A loop arginine is the only positively charged residue of this site on the DUF3168 domain-containing protein from Clostridium perfringens. Beside it lies a face of strands mixing hydrophobic, amide and acidic side chains. All structures and binding effects described here were computed, and none was measured.

Target sequence: MINKKLIKALKELNIPVLYATRGNKTTFPLVVFNFIESPKYYGNTESKLSEYELLLNVYVDKNQVFELVKKIEDLMRINRFIQLPKIGAKFDDTLNVFNQPLEFKILIDEGDN

Starting binder, a 72-residue minibinder: MTDKELIAKYKKELPKEFREMFHAMNDIINLHGPENPELATKKFEKSIEGKSEDFRKFAKSQFDKHLEVALQ

Here is the predicted structure of the unmutated complex.
């Protein structure tokens, strides 16, 4: 399950890593993630690969953005997630913190346990 | 066409629009989803207003699925 794989990869951060929504949490830092799954075919009809595209929204104070984002990127790379080009962090006026979106992909063999 | 096939189609054919949709969907749900799902829906529909009818149907379907998960 991709959400379990992601939560496990980021466990050592000791910060909330939430699927799909922040809910009412306003304690930072926190990560909210979501994903979209699509089939991936490589000219072989036997391929049962799925591509997961992940979006992480890293909500964090200005002074900690660089350090936390770097640690997240390292953990994702170690766990074999492939990073897509990053867009810049934006200040979220509602939550009063920075939001750094990070995008990753991973290919999973659907026969894989 | 299955949902996964539509996702693959739009990721390939309209990559910028797909990425913008995915980011907008998540931003809107993170900001408004649990507290005001009707407002979140209206804001998302507004964000895709200029897109083709077929893309808007696909995007709305994705939004509804992700919003449902967020409300659990």
């Amino acid at each position: 399950m991709i959400n379990k794989k992601l939560i496990k990869a980021l466990k050592e951060l000791n910060i909330p890593v939430l699927y799909a929504t922040r809910g009412n949490k306003t304690t930072f830092p926190l990560v909210v993630f979501n994903f979209i799954e699509s089939p991936k075919y490589y000219g072989n009809t036997e391929s049962k690969l799925s591509e997961y595209e992940l979006l992480l929204n890293v909500y964090v104070d200005k002074n900690q953005v660089f350090e936390l984002v770097k640690k997240i990127e390292d953990l994702m790379r170690i766990n074999r997630f492939i990073q897509l080009p990053k867009i810049g962090a934006k200040f979220d006026d509602t939550l009063n913190v920075f939001n750094q979106p990070l995008e990753f992909k991973i290919l999973i063999d659907e026969g894989d346990n | 066409m299955t949902d996964k096939e539509l996702i693959a189609k739009y990721k390939k054919e309209l990559p910028k629009e797909f990425r913008e949709m995915f980011h907008a969907m998540n931003d809107i749900i993170n900001l408004h989803g649990p507290e005001n799902p009707e407002l979140a829906t209206k804001k998302f529909e507004k964000s895709i207003e200029g897109k083709s009818e077929d893309f808007r149907k696909f995007a709305k379907s994705q939004f509804d699925k992700h919003l449902e998960v967020a409300l659990q």

The binder's helix 2 lay across the strands, with helices 1 and 4 adding contacts at the edges. Each round was built on and compared with the best design so far, called the template. Substitutions always refer to the binder.

Round 1 made Glu5→Phe + Lys11→Tyr + Met25→Phe, and the bottom line was poorer predicted binding. The variant could not be placed reliably on the target. Of the three original residues, only Lys11 in helix 1 had steady contacts, forming salt bridges with target Glu51 and Glu53. Tyrosine cannot replace that charge, though the other two substitutions may share the blame.

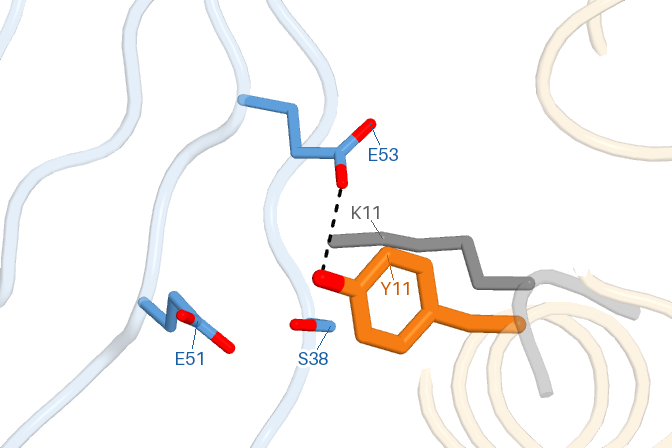
Lys11→Tyr near target Ser38, Glu51 and Glu53, with the old side chain gray, the new one orange and target residues blue. The close-ups each come from a single predicted structure, whose polar contacts are dashed; some don't hold up in repeat predictions, and the text doesn't count them.

In round 2, our model estimated that Arg19→Glu diminished binding. This helix 2 arginine had formed a salt bridge with target Glu103 and a hydrogen bond to the backbone of target Pro85. No dependable complex emerged with glutamate, plausibly because it set one acid against another.

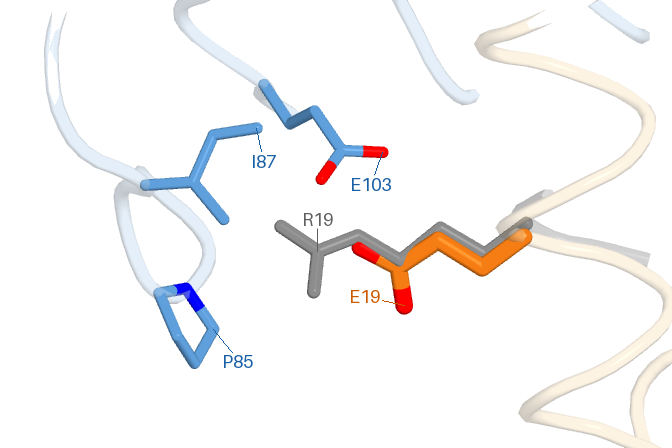
Arg19→Glu near target Pro85, Ile87 and Glu103.

The predicted outcome of round 3, Phe22→Arg, was a large improvement, and this variant became the template. In helix 2, phenylalanine had rested against target Phe35, Ile36 and Leu55. Arginine kept the Ile36 and Leu55 contacts while adding a salt bridge and a backbone hydrogen bond to target Glu53. Its long hydrocarbon stem and charged tip seem well suited to a greasy patch bordered by an acid. Binder His23, Asp27 and Leu31 also gained contacts, although Asn26 lost its hydrogen bond to target Asn34.

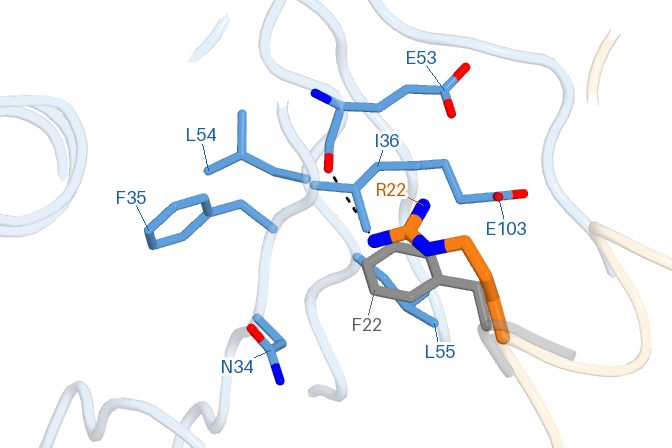
Phe22→Arg among target Phe35, Ile36, Glu53 and Leu55.

With Arg19→Tyr in round 4, the binder was expected to bind less readily. The ring leaned on target Ile87 but gave up the links to target Glu103 and Pro85, and binder His23 lost its own contact with Ile87. Hydrophobic packing was apparently a poor trade for a polar partner to Glu103.

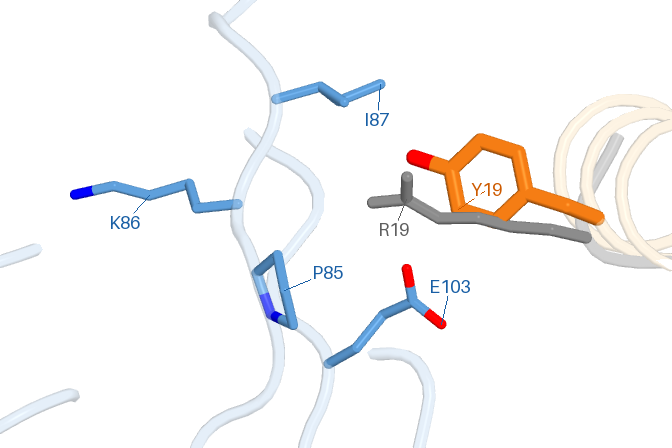
Arg19→Tyr near target Pro85, Ile87 and Glu103.

Round 5 tried Arg19→Glu on the newer template, where it was predicted to reduce affinity greatly. This time a complex could be modelled, and it put the glutamate close to target Glu53 and Glu103. Binder Arg22 picked up a salt bridge to Glu103, but that did not appear to offset the repulsion and the loss of Arg19's bonds.

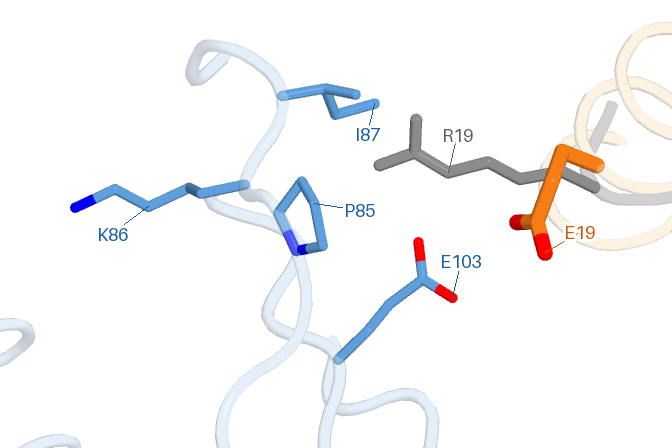
Arg19→Glu beside target Pro85, Lys86, Ile87 and Glu103.

For round 6, Arg19→His + Asn26→Gln + His32→Asn, the computed verdict was improved binding, and all three were carried forward. His19 kept a polar link to target Glu103, now a hydrogen bond. Mid-helix, Asn26 had only rested on target Leu55, whereas the longer glutamine also touched target Asn34 and hydrogen-bonded to target Asn57 and the Leu55 backbone. Position 32 had no steady contact before or after. This round alone could not apportion the credit.

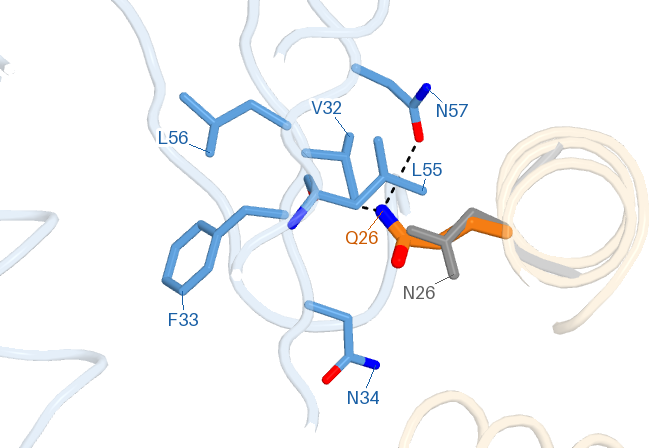
Asn26→Gln near target Asn34, Leu55 and Asn57.

Our model estimated that Gln26→Tyr, in round 7, sharply diminished binding. Tyrosine still lay against target Asn34 and Leu55 but made neither of glutamine's hydrogen bonds. Binder Asn30 and His66 also lost their bonds to target Asn57 and Asn34, respectively, suggesting that the ring disturbed the surrounding polar network.

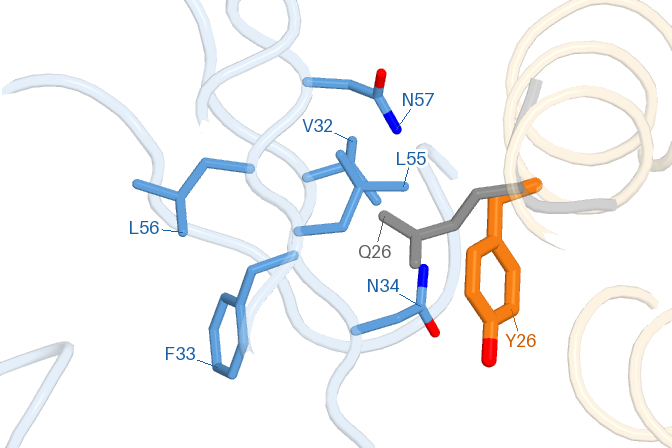
Gln26→Tyr near target Asn34, Leu55 and Asn57.

Round 8 combined Arg22→Ile + Pro34→Asn + Glu35→Arg, and the predicted result was a large loss. No trustworthy binding mode was found. Isoleucine could not reproduce binder Arg22's polar bonds to target Glu53, and Glu35→Arg replaced a salt bridge to the target's own Arg22 with a like charge. Pro34 had only grazed target Thr21. Either charge change could have mattered.

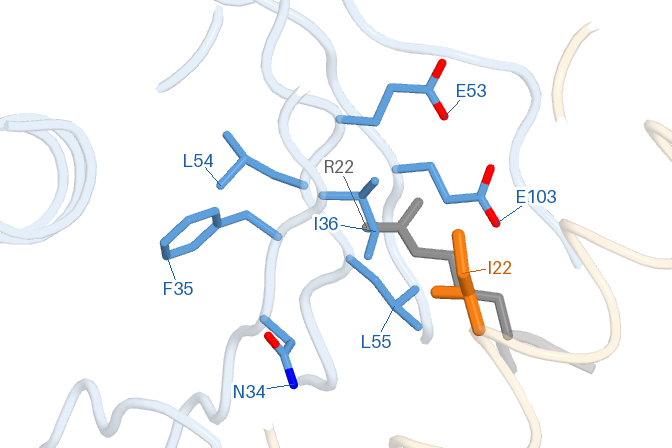
Arg22→Ile among target Ile36, Glu53 and Leu55.

After Ile7→Tyr in round 9, the binder was expected to engage the target far less readily. In helix 1, isoleucine had just brushed target Ile36 and Glu37. Tyrosine packed against Ile36, but binder Phe18 lost its contact there and binder Ala8 left target Pro39. The rigid ring may have crowded out its neighbours.

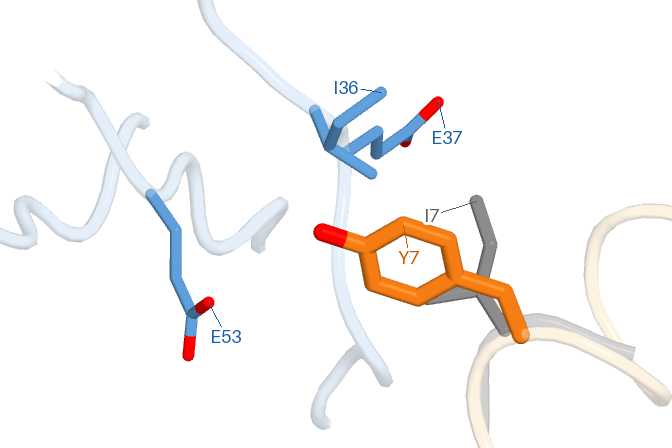
Ile7→Tyr near target Ile36, Glu37 and Glu53.

In round 10, Arg22→Gln + His23→Tyr + Ala70→Tyr was predicted to cut affinity steeply relative to the template. The variant's placement was uncertain. Glutamine removed the charge facing target Glu53. His23 had nestled among target Leu55, Ile87 and Pro101 while hydrogen-bonding to Glu103, a niche that may be too tight for tyrosine. Ala70 had scarcely reached the target, and the three effects could not be separated.

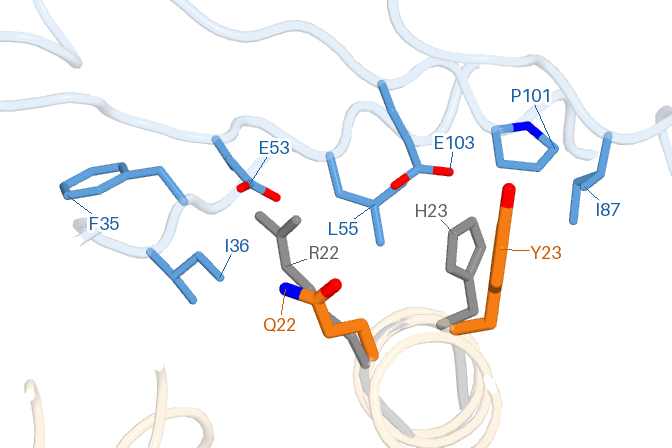
Arg22→Gln + His23→Tyr, laid onto the earlier design's pose, near target Glu53, Leu55, Ile87 and Glu103.

Round 11, Lys4→Leu + Phe18→Asp + Gln26→Leu, came down to much poorer predicted binding. Again the modelling settled on no credible complex. Each substitution threatened a contact: Lys4's salt bridge to target Glu37, Phe18's packing on target Ile36, and Gln26's hydrogen bonds, which leucine's side chain cannot make. None could be singled out.

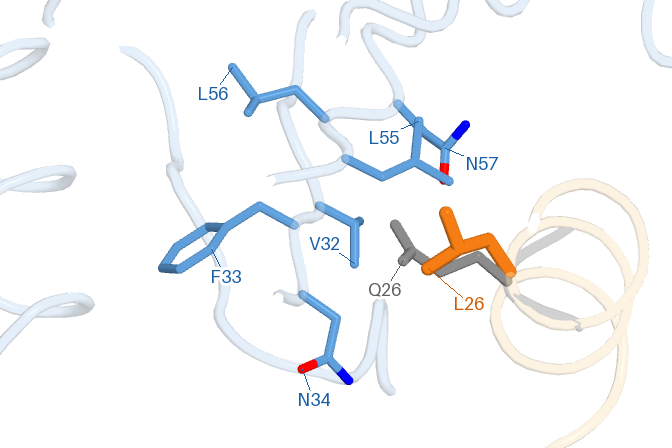
Gln26→Leu, laid onto the earlier design's pose, near target Asn34, Leu55 and Asn57.

For round 12, our model estimated that His23→Val + Asn30→Lys + Pro34→Asn greatly weakened binding. It offered no firm position for the binder. Valine could not supply His23's hydrogen bond to target Glu103. Asn30 had bonded to target Asn57 and Tyr59, a geometry that the longer lysine would probably miss. The part played by Pro34→Asn stayed unknown.

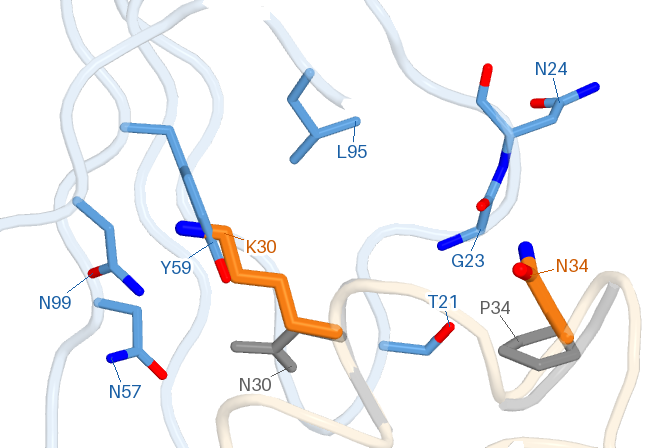
Asn30→Lys + Pro34→Asn, laid onto the earlier design's pose, near target Thr21, Asn57 and Tyr59.

The computed effect of Gln26→Asn in round 13 was a large loss. This reversal isolated one of the round 6 substitutions. One methylene shorter, asparagine touched target Leu55 but made neither hydrogen bond, and binder Arg22 lost its salt bridge to target Glu53. Together with the tyrosine result, this implied that position 26 needed both an amide and glutamine's reach.

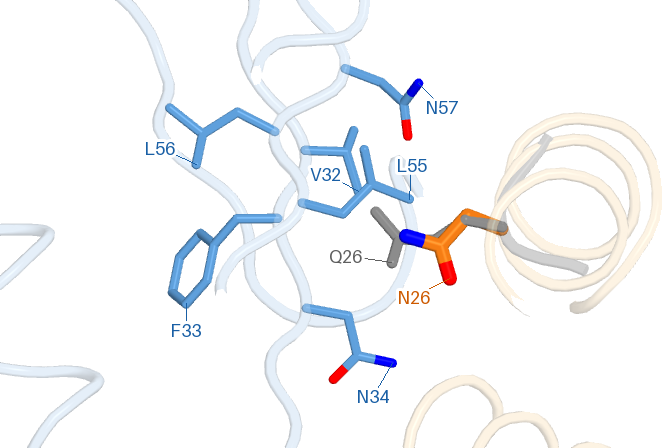
Gln26→Asn near target Asn34, Leu55 and Asn57.

Carrying Val69→Trp in round 14, the binder was predicted to bind far less readily. In helix 4, valine had sat against target Tyr19, while tryptophan only skimmed target Tyr19 and Asn34. The indole may have been too bulky to settle there, though the contacts hardly explain so large a drop.

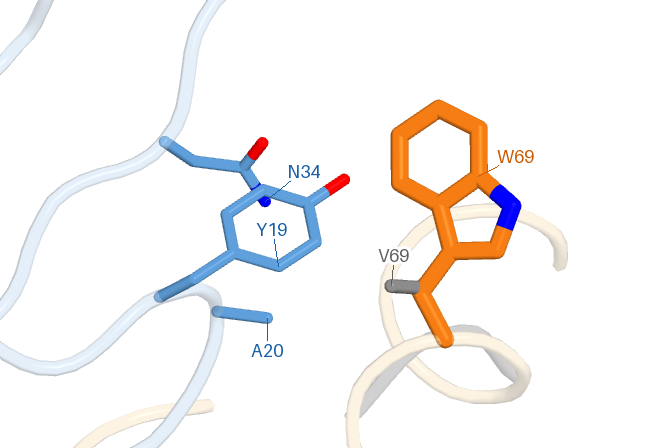
Val69→Trp near target Tyr19, Ala20 and Asn34.

Round 15's Ala70→Pro was expected to lower affinity substantially. Alanine had lightly touched target Ala20 and Thr21, and proline made no lasting contact. Farther away, binder Arg22 lost its salt bridge to target Glu53 and its packing on Glu53 and Leu55. Proline may have distorted helix 4 and shifted the way the binder sat.

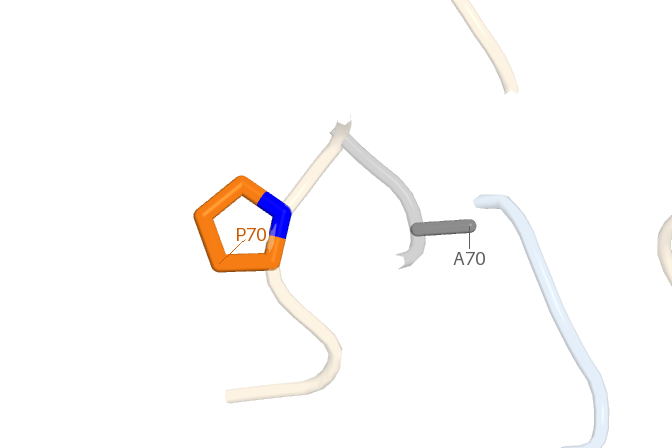
Ala70→Pro, with the old binder laid onto the new pose and no target residue close enough to be drawn.

The upshot of Leu31→Ser in round 16 was improved predicted binding, and the variant became the template. Late in helix 2, leucine had packed against target Thr94 and Leu95. Serine instead hydrogen-bonded to target Asp92 and retained the backbone bond to target Arg22. Binder Asn32 gained a hydrogen bond to target Thr94, and binder Pro34 settled against target Arg22 and Gly23. A small polar residue probably let this end of the helix fit the loops more closely.

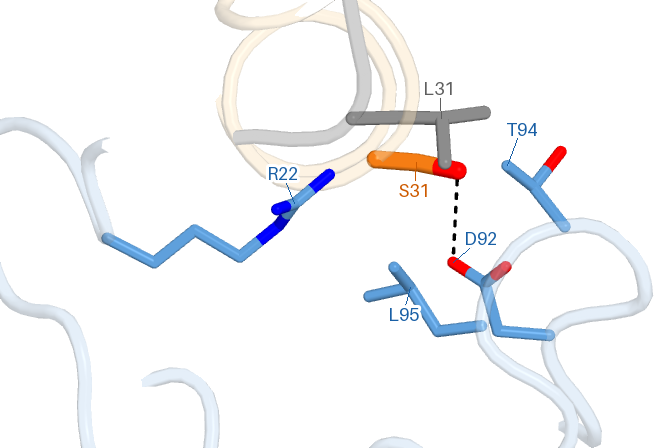
Leu31→Ser near target Arg22, Asp92, Thr94 and Leu95.

In round 17, our model estimated that Glu35→Gln left binding about the same, so the template kept glutamate. The salt bridge to target Arg22 gave way to hydrogen bonds with that arginine and the backbone of target Gly23. A neutral polar partner seemed to serve about as well as a charged one.

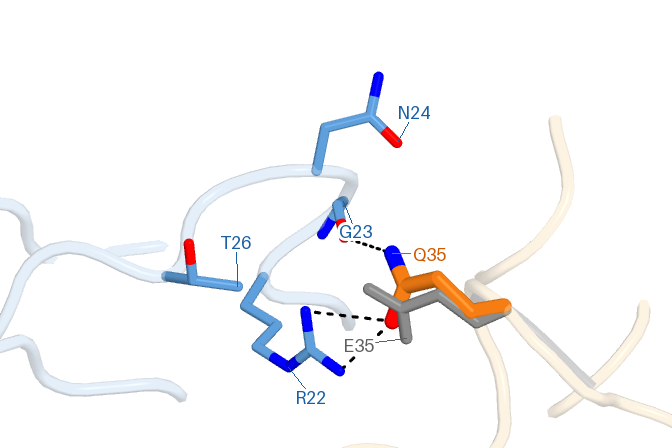
Glu35→Gln near target Arg22, Gly23 and Asn24.

The predicted consequence of Asn30→Gln in round 18 was a large loss. Glutamine still packed on target Val32 and Tyr59, but traded the hydrogen bonds to target Asn57 and Tyr59 for bonds to the backbone of target Ala20 and Arg22. The extra methylene that suited position 26 apparently carried this amide past its best partners.

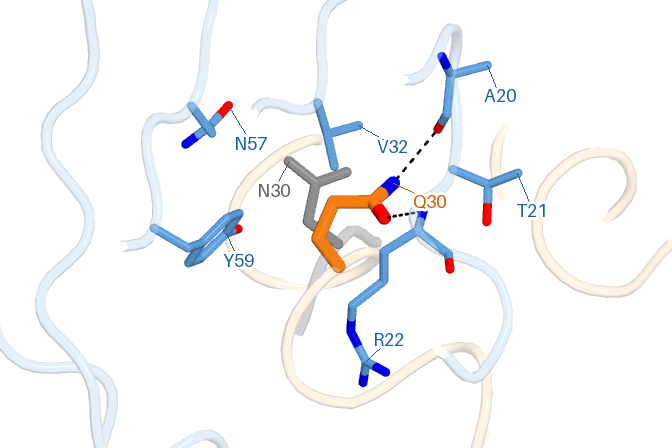
Asn30→Gln among target Ala20, Arg22, Val32, Asn57 and Tyr59.

With Ile7→Met in round 19, the binder was expected to bind much as before, and isoleucine was retained. Methionine made fuller contact with target Ile36, to no evident benefit. Its flexible chain was presumably easier to accommodate than tyrosine's ring.

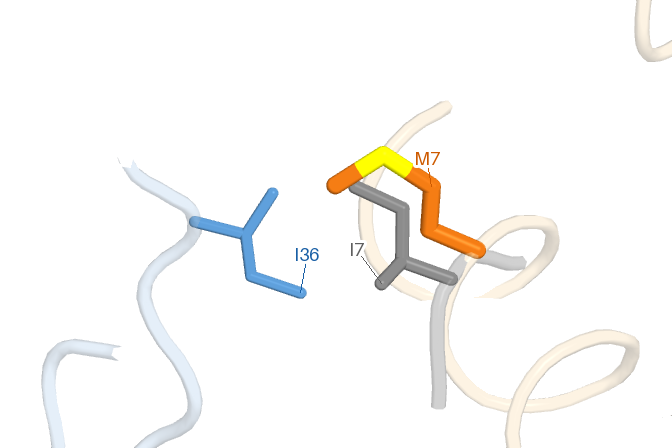
Ile7→Met beside target Ile36.

The best design overall came from round 16 and carried Arg19→His + Phe22→Arg + Asn26→Gln + Leu31→Ser + His32→Asn. Its interface was modelled with confidence, and it was predicted to bind far better than the starting binder.

Final sequence: MTDKELIAKYKKELPKEFHEMRHAMQDIINSNGPENPELATKKFEKSIEGKSEDFRKFAKSQFDKHLEVALQ

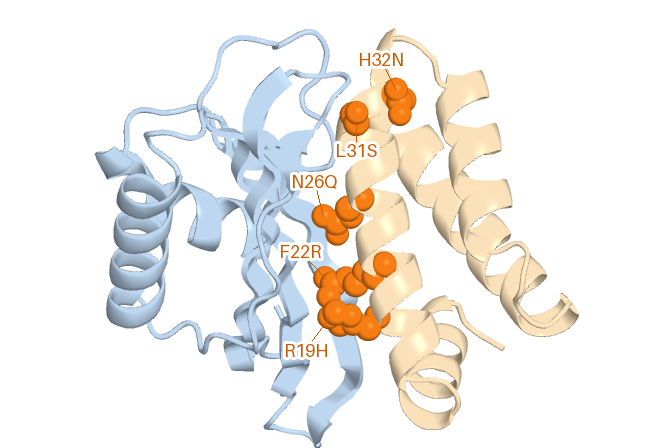
The final complex, with the target pale blue, the binder pale orange and side chains that differ from the start as orange spheres.

For this target, the predictions favor an interface carried by helix 2, with polar side chains of well-matched length. At binder position 22 they favor arginine, which lay across target Ile36 and Leu55 and reached Glu53. Position 26 did best with glutamine and position 30 with asparagine, both bonding to target Asn57, as did binder Asp27. Target Glu103 was served by hydrogen-bond donors at positions 19 and 23, both histidines in the final design. By the loops, the predictions favor a small hydroxyl at 31 facing target Asp92 and accept glutamate or glutamine at 35. Binder Lys4, Lys11 and Phe18 held supporting contacts, but were never changed singly.

The predictions argue against an acid at binder position 19, large aromatic rings at 7, 19, 26 or 69, proline at 70, and shortening the amide at 26 or lengthening the one at 30.